# Editing a nanobody against a bacterial acylphosphatase

The target was a bacterial acylphosphatase: MEIVRKHIRFTGMVQGVGFRYKSSYVARSLGITGWVRNNADDSVEMEAQGTEEQIYRLLKMLNKDSYIRIDKIETDKLPVENAERSFRIIGY

The starting nanobody, numbered sequentially along its chain, was: QLQLVESGGGLVQAGGSLRLSCTASGSTGDMGWFRQGPGKEREFVAYILPKGDITYYADSVKGRFTISRDNAKNTLYLQMNSLKSEDTAVYYCAADLKGRSDDEVWGKGTRVTVSS

Computed backbone of the complex, before any changes:
């Protein structure tokens, strides 16, 4: 299966609900690399690298969480980063 | 014992369109389409949340395919436009049981063949 990289922005009840921690846990279990962070506008943004199946599974698991409410998903394709080996919560 | 039945597959020329349907025997949570081409592993196509207003697509179909659902009819749709030979596959409908996240139910699939 082909590896892809996506920038994804999530809007809704996505901050203060464990979104970043859930993302990191699920991404690592699936083998997804990248990062996730809170934005100042209350959205959460992520770069996720893996197969389309892996990224779909991440999104599904996040949407199934009882405290998270995703109202909008915006995606953009990015070049693959060949050396990336981890999924990290980053930057305030 | 939720059951999913896909329909609408067939033979179509490249550049053409098809609309697939998947009828569920009862209420569902999230739903999606997957496909398996000849000699390939199953791959994700599209996903839709229960209300039908949040969708997500694989890059390979984004802009050409539209997933939608009619909850009154328990039916999921895939409008497939600008079809390419690479879209040749058996297409499978999948759904979660409403209120459950652990198990997916799958249909038996419907075959789509895109001729050049």
């Amino acid at each position: 299966m082909e590896i892809v990289r996506k920038h994804i922005r999530f809007t809704g009840m996505v901050q203060g609900v464990g979104f970043r921690y859930k993302s990191s846990y699920v991404a690592r279990s699936l083998g997804i690399t990248g990062w996730v962070r809170n934005n100042a506008d209350d959205s959460v943004e992520m770069e996720a690298q893996g197969t389309e199946e892996q990224i779909y599974r991440l999104l599904k698991m996040l949407n199934k969480d009882s405290y998270i409410r995703i109202d909008k998903i915006e995606t953009d394709k990015l070049p693959v980063e060949n050396a990336e080996r981890s999924f990290r919560i980053i930057g305030y | 014992q939720l059951q999913l039945v896909e329909s609408g597959g067939g033979l179509v020329q490249a550049g053409g369109s098809l609309r697939l349907s998947c009828t569920a025997s009862g209420s569902t949570g999230d739903m999606g389409w997957f496909r398996q081409g000849p000699g390939k592993e199953r791959e994700f196509v599209a996903y839709i949340l229960p209300k039908g207003d949040i969708t997500y697509y694989a890059d390979s179909v984004k802009g050409r395919f539209t997933i939608s659902r009619d909850n009154a009819k328990n039916t999921l749709y895939l409008q497939m436009n600008s079809l390419k030979s690479e879209d040749t596959a058996v297409y499978y409908c999948a759904a979660d049981l409403k209120g459950r996240s652990d198990d997916e139910v799958w249909g038996k699939g419907t075959r789509v063949t895109v001729s050049s």

All structures and binding effects described here were computed, not measured.

The first design combined p.Asp53Asn with p.Lys98Ser and was predicted to be neutral. Neither binder position made a lasting contact with the target before or after, which may be why removing their charges mattered little. The starting nanobody remained the current lead.

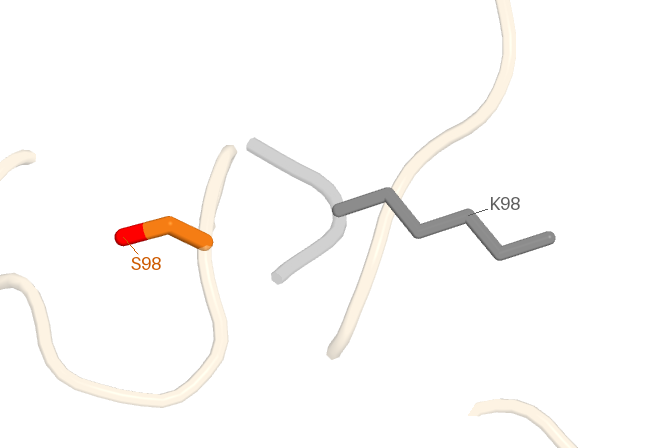
The p.Lys98Ser edit, with the old binder laid onto the new pose, the old side chain gray and the new one orange; target residues, otherwise blue, are too distant to appear. Only one of the repeated predictions is pictured each time, with dashes for its possible hydrogen bonds; the discussion ignores those that don't recur across predictions.

Pairing p.Leu49Ile with p.Ser101Thr left predicted affinity about the same, and neither edit was kept. These conservative replacements did what the originals had done: binder residue 49 rested against target Asn63, and residue 101 against target Lys64.

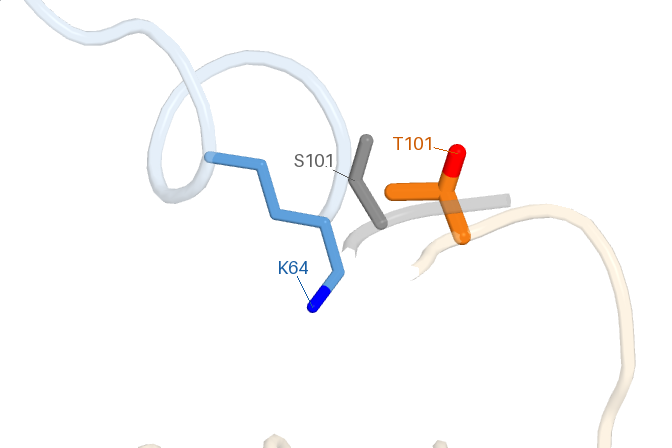
The p.Ser101Thr edit beside target Lys64.

The edits p.Lys98Ser and p.Asp102Leu were predicted to be beneficial, and this design became the current lead. Neither position had held a steady contact. Now binder Ser98 made a backbone hydrogen bond with target Lys64, while Leu102 lay against target Met61, a natural partner for a hydrophobic side chain. Ser98 had already appeared in a neutral design, so the leucine seemed the likelier cause, though it was not tested alone.

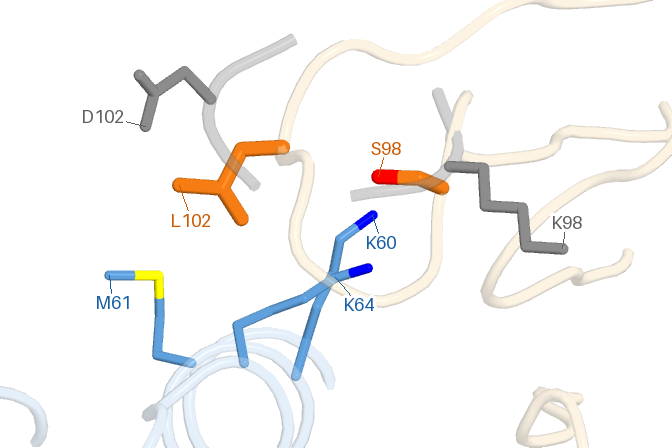
The p.Asp102Leu and p.Lys98Ser edits with target Lys60, Met61 and Lys64.

Next, p.Tyr56Trp with p.Ser101Ile gave a large predicted loss. Binder Tyr56 had hydrogen-bonded to target Lys6 and nestled against Lys6, Leu59 and Thr75. The larger tryptophan instead met target Tyr56, Leu59 and Lys60, without that bond. Binder residue 101 lost its backbone hydrogen bond with target Lys64, and Leu102 left target Met61, so either edit could have been responsible.

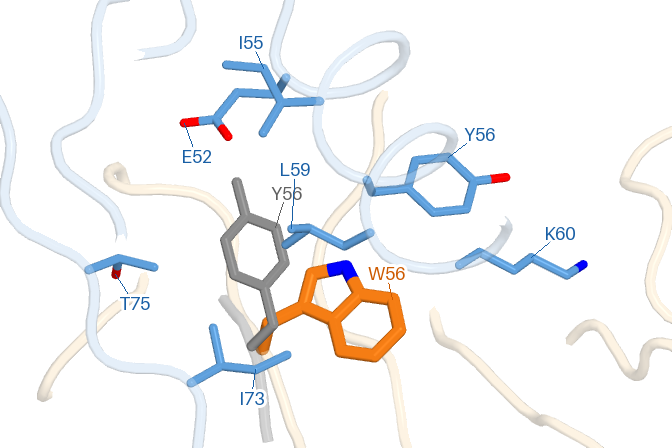
The p.Tyr56Trp edit among target residues including Tyr56, Leu59, Lys60 and Thr75.

Together, p.Ile54Arg and p.Tyr56Ile were predicted to destabilize the complex severely. Binder Ile54 had lain against target Asp71 and Ile73. The edits put a charge in its place and removed the nearby tyrosine's ring and hydroxyl, but the modelled complex was too uncertain to show new contacts.

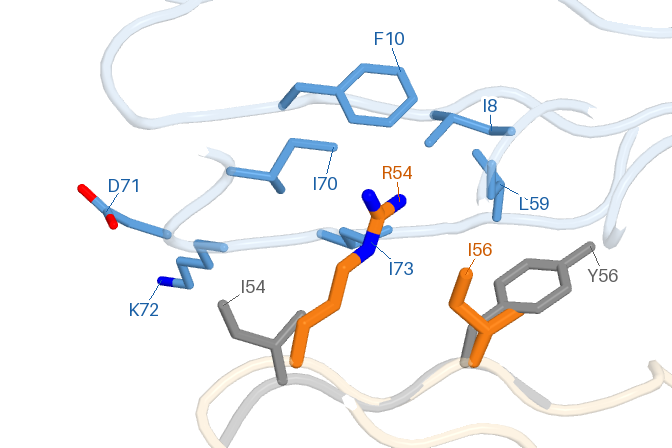
The p.Ile54Arg and p.Tyr56Ile edits laid onto the earlier pose, near target Leu59, Asp71 and Ile73.

A design carrying p.Tyr56Asp and p.Arg100Tyr had far lower predicted affinity, and no reliable binding arrangement emerged. Aspartate was probably too short and polar to replace the tyrosine against target Leu59. However, binder Arg100 had hydrogen-bonded to the backbone of target Asp65, so its replacement may also have mattered.

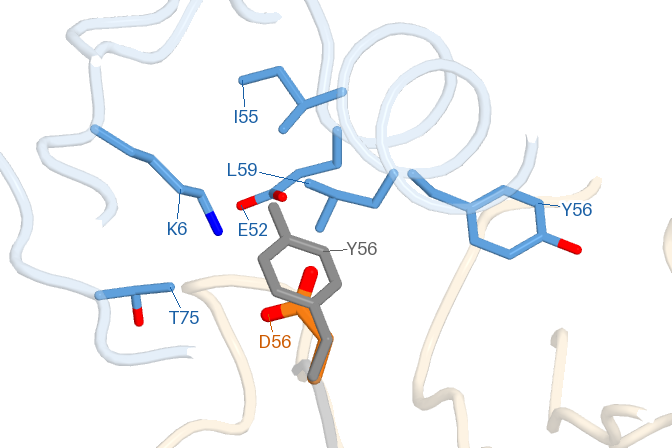
The p.Tyr56Asp edit laid onto the earlier pose, near target Lys6, Glu52, Leu59 and Thr75.

The combination of p.Lys51Arg and p.Gly99Pro was predicted to be neutral and was not carried forward. Binder residue 51 found no steady partner as either lysine or arginine. Residue 99 kept its backbone hydrogen bond with target Lys64, suggesting that the loop could accommodate a rigid proline.

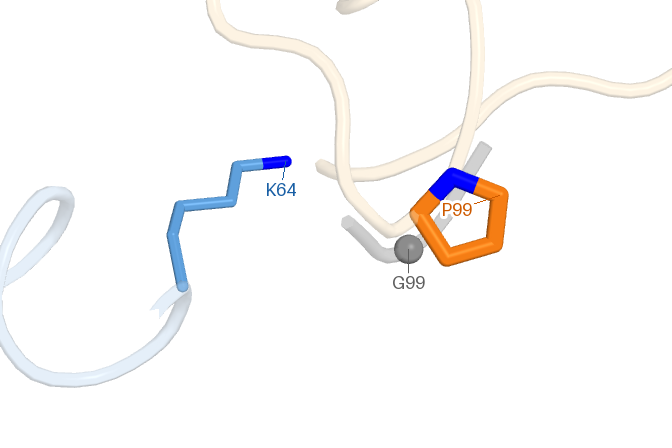
The p.Gly99Pro edit beside target Lys64.

Combining p.Asp53Asn with p.Gly99Pro brought no appreciable predicted change, leaving the current lead in place. Binder residue 53, previously without a steady contact, only grazed target Ile70 and Asp71. Proline again preserved the backbone bond with target Lys64.

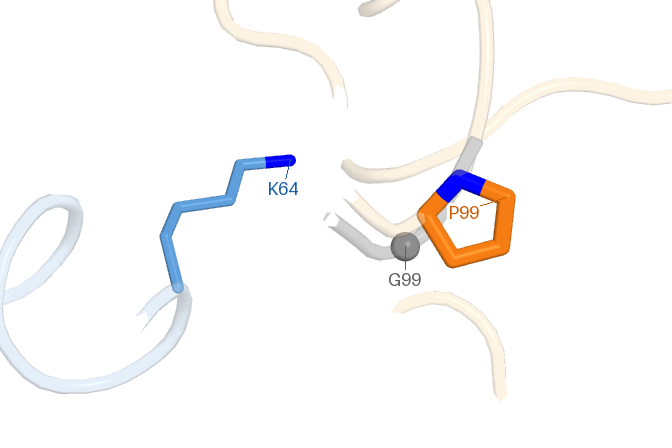
Target Lys64 and the p.Gly99Pro edit in this design.

The edits p.Tyr56Arg and p.Glu104Asp were expected to hurt badly. The binder could not be placed with confidence, leaving only the old contacts as clues. Arginine brought a positive charge to a position that had bonded to the positive target Lys6, and shortening binder Glu104 may have strained its salt bridge with target Lys60.

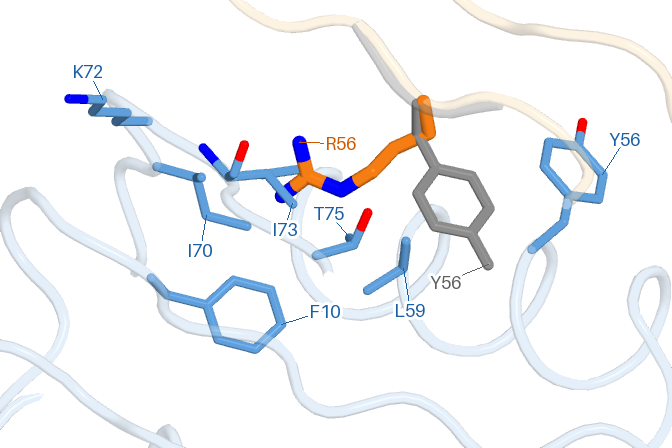
The p.Tyr56Arg edit laid onto the earlier pose, near target Tyr56, Leu59, Ile73 and Thr75.

With p.Asp30Leu and p.Asp96Glu, predicted affinity fell sharply and the pose became unreliable. Binder Asp30 had formed a hydrogen bond with target Asn63 and a salt bridge with target Lys64, neither of which a leucine side chain could make. Binder Asp96 had bridged target Lys60 and Lys64; glutamate kept the charge but perhaps not the fit.

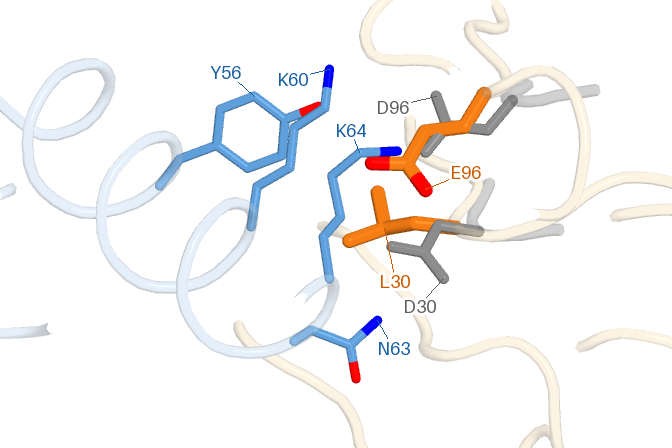
The p.Asp96Glu and p.Asp30Leu edits with target Tyr56, Lys60, Asn63 and Lys64.

Introducing p.Tyr47Glu alongside p.Ile54Arg was predicted to be strongly deleterious. Binder Tyr47 had leaned on target Tyr56 and Lys60, and binder Ile54 on target Asp71 and Ile73. Charged side chains are costly to bury and plausibly suited this surface poorly, although the new contacts could not be established.

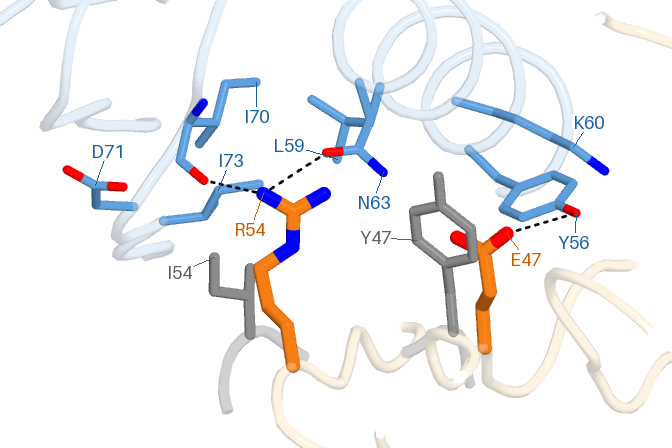
The p.Ile54Arg and p.Tyr47Glu edits near target Tyr56, Lys60, Asp71 and Ile73.

At the same positions, p.Tyr47Leu and p.Ile54Phe produced a large predicted loss, again without a trustworthy pose. Hydrophobic character alone was apparently insufficient. Leucine may have covered target Tyr56 and Lys60 less well than the ring had, or phenylalanine may have crowded target Asp71 and Ile73.

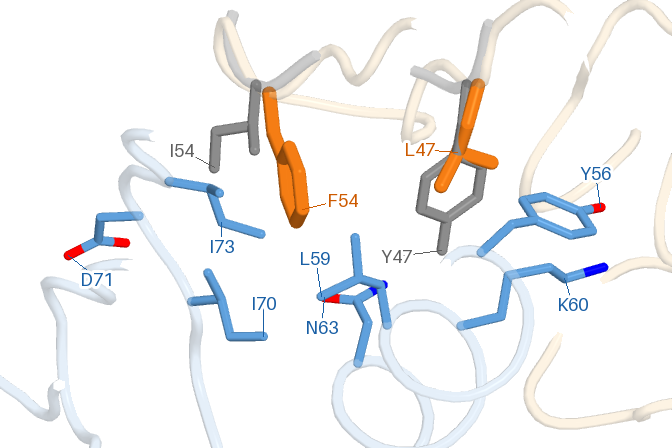
The p.Ile54Phe and p.Tyr47Leu edits near target Tyr56, Lys60, Asp71 and Ile73.

The design with p.Tyr56Leu and p.Asp96Gln was predicted to destabilize the complex greatly. Its geometry was uncertain, but leucine lacked the hydroxyl that had bonded to target Lys6, and glutamine lacked the charge that had paired with target Lys60 and Lys64.

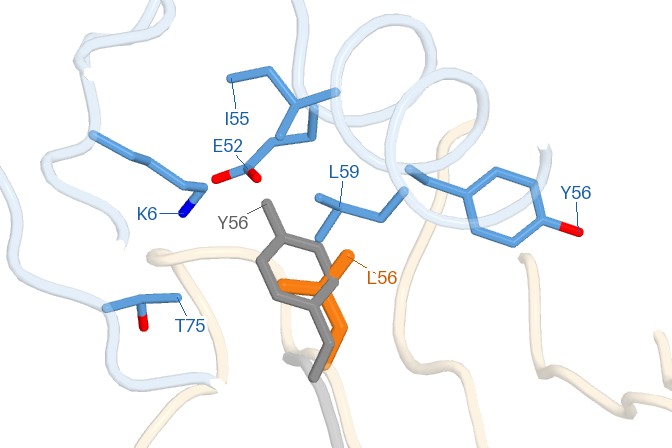
The p.Tyr56Leu edit near target Lys6, Tyr56, Leu59 and Thr75.

For p.Tyr56Phe with p.Ser101Gln, predicted affinity was lower. Binder Phe56 still touched target Lys6, Leu59 and Thr75, and residue 101 kept its backbone bond with target Lys64. However, target Lys6 lost its hydrogen bonds with the binder's Tyr56 and Tyr57 backbone. The drop was milder than in the other designs that had replaced binder Tyr56, suggesting that ring and hydroxyl both contributed, although Gln101 could have shared the blame.

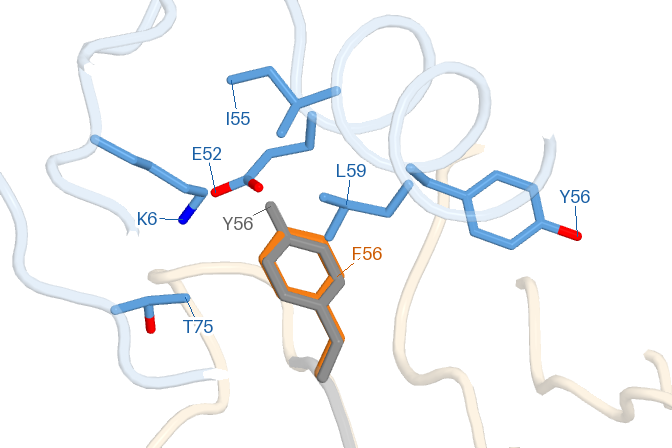
The p.Tyr56Phe edit near target Lys6, Ile55, Tyr56, Leu59 and Thr75.

The pair p.Leu49Gly and p.Lys51Arg gave a large predicted gain, and the design became the current lead. Binder Leu49 had pressed against target Asn63, whereas glycine hardly reached it, and Arg51 merely brushed target Ile70. Nearby, binder Tyr47 gained a hydrogen bond to target Asn63, while binder Asp30 gave up its own and settled against target Lys60 and Lys64. Removing the leucine may have let its neighbours fit better, which the equally bulky isoleucine would not have done. Arg51's earlier appearance in a neutral design also pointed toward the glycine, without proving it responsible.

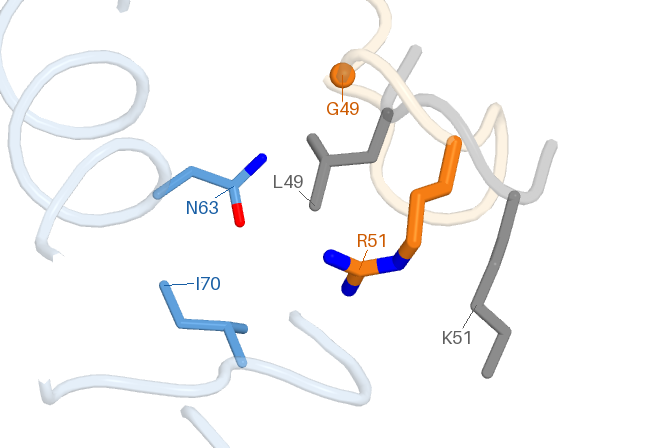
The p.Leu49Gly and p.Lys51Arg edits with target Asn63 and Ile70.

Adding p.Ser98Ala and p.Gly99Arg was predicted to make little difference, and neither was retained. Binder residue 98 lost its backbone hydrogen bond with target Lys64, while residue 99 kept its own. Glycine, proline and arginine had now all supported that bond, as might be expected of a main-chain contact.

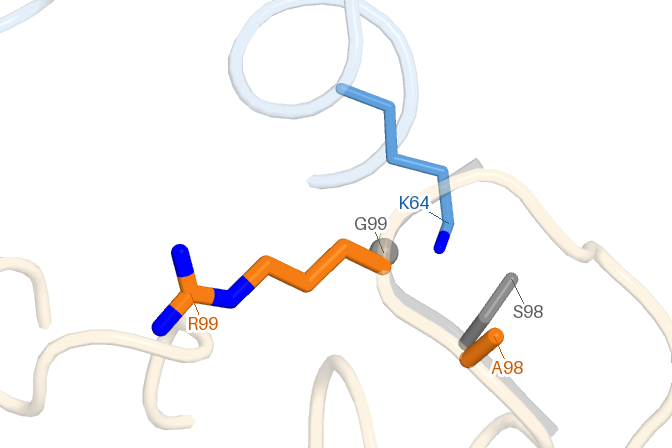
The p.Gly99Arg and p.Ser98Ala edits beside target Lys64.

The edits p.Ile54Gln and p.Asp96Asn were expected to hurt greatly. Binder Gln54 gained a hydrogen bond to the backbone of target Ile70 but lost isoleucine's contacts with target Asn63 and Lys72. Binder Asn96 still touched target Lys60 and Lys64, but without salt bridges. New hydrogen bonds apparently could not offset the lost packing and charge pairing.

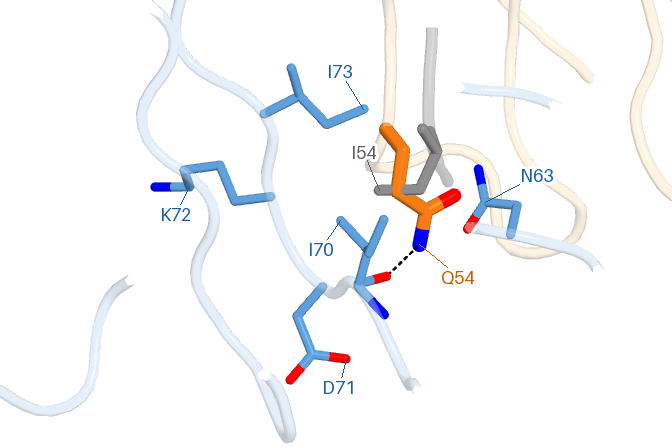
The p.Ile54Gln edit with target Asn63, Ile70, Asp71, Lys72 and Ile73.

A design with p.Asp96Thr and p.Gly99Asp was predicted to be highly deleterious. Binder residue 96 exchanged its salt bridges with target Lys60 and Lys64 for a hydrogen bond and packing with Lys64 alone. Binder Asp99 kept the backbone bond with that lysine but formed no salt bridge, suggesting that a nearby negative charge was no substitute for Asp96.

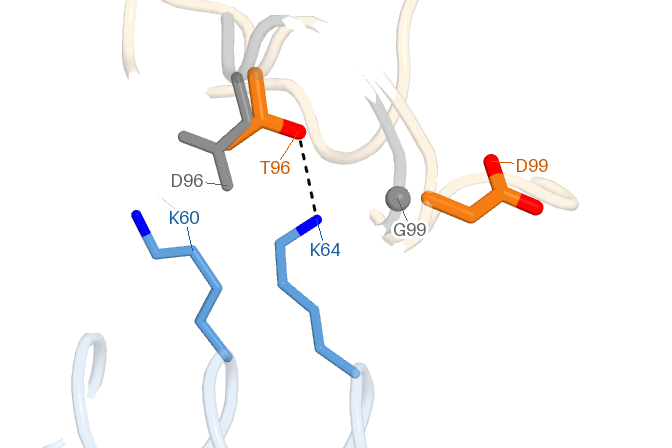
The p.Asp96Thr and p.Gly99Asp edits with target Lys60 and Lys64.

The best design overall carried p.Leu49Gly, p.Lys51Arg, p.Lys98Ser and p.Asp102Leu. Its interface was modelled with confidence, and its predicted affinity was far higher than that of the starting nanobody.

Its sequence was: QLQLVESGGGLVQAGGSLRLSCTASGSTGDMGWFRQGPGKEREFVAYIGPRGDITYYADSVKGRFTISRDNAKNTLYLQMNSLKSEDTAVYYCAADLSGRSLDEVWGKGTRVTVSS

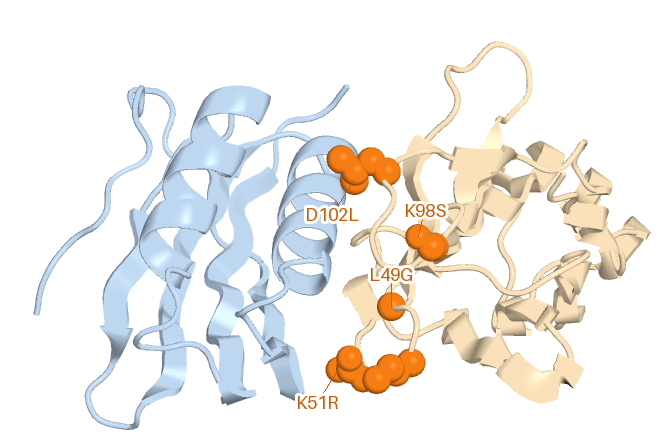
The whole final complex, with the target pale blue, the binder pale orange and the side chains that differ from the start as orange spheres.

Against this target, the predictions favored a binder that met target Lys60 and Lys64 with well-placed acids: Asp96 bridging both, Asp30 paired with Lys64, and Glu104 with Lys60 and target Arg57. They also favored tyrosine at binder position 56, with its ring against target Leu59 and Thr75 and its hydroxyl available to target Lys6. Binder Tyr47 against target Tyr56 and Lys60, and binder Ile54 along target Ile70 to Ile73, supplied further packing. The preferred design had a tiny residue at binder position 49 and a hydrophobic one at 102, facing target Met61, while binder positions 51, 53, 98 and 99 appeared tolerant.

Because the edits came in pairs, individual effects remained inferences. Still, the predictions consistently disfavored designs that replaced binder Tyr47, Ile54 or Tyr56, even with other hydrophobic residues, or that neutralized or lengthened binder Asp96.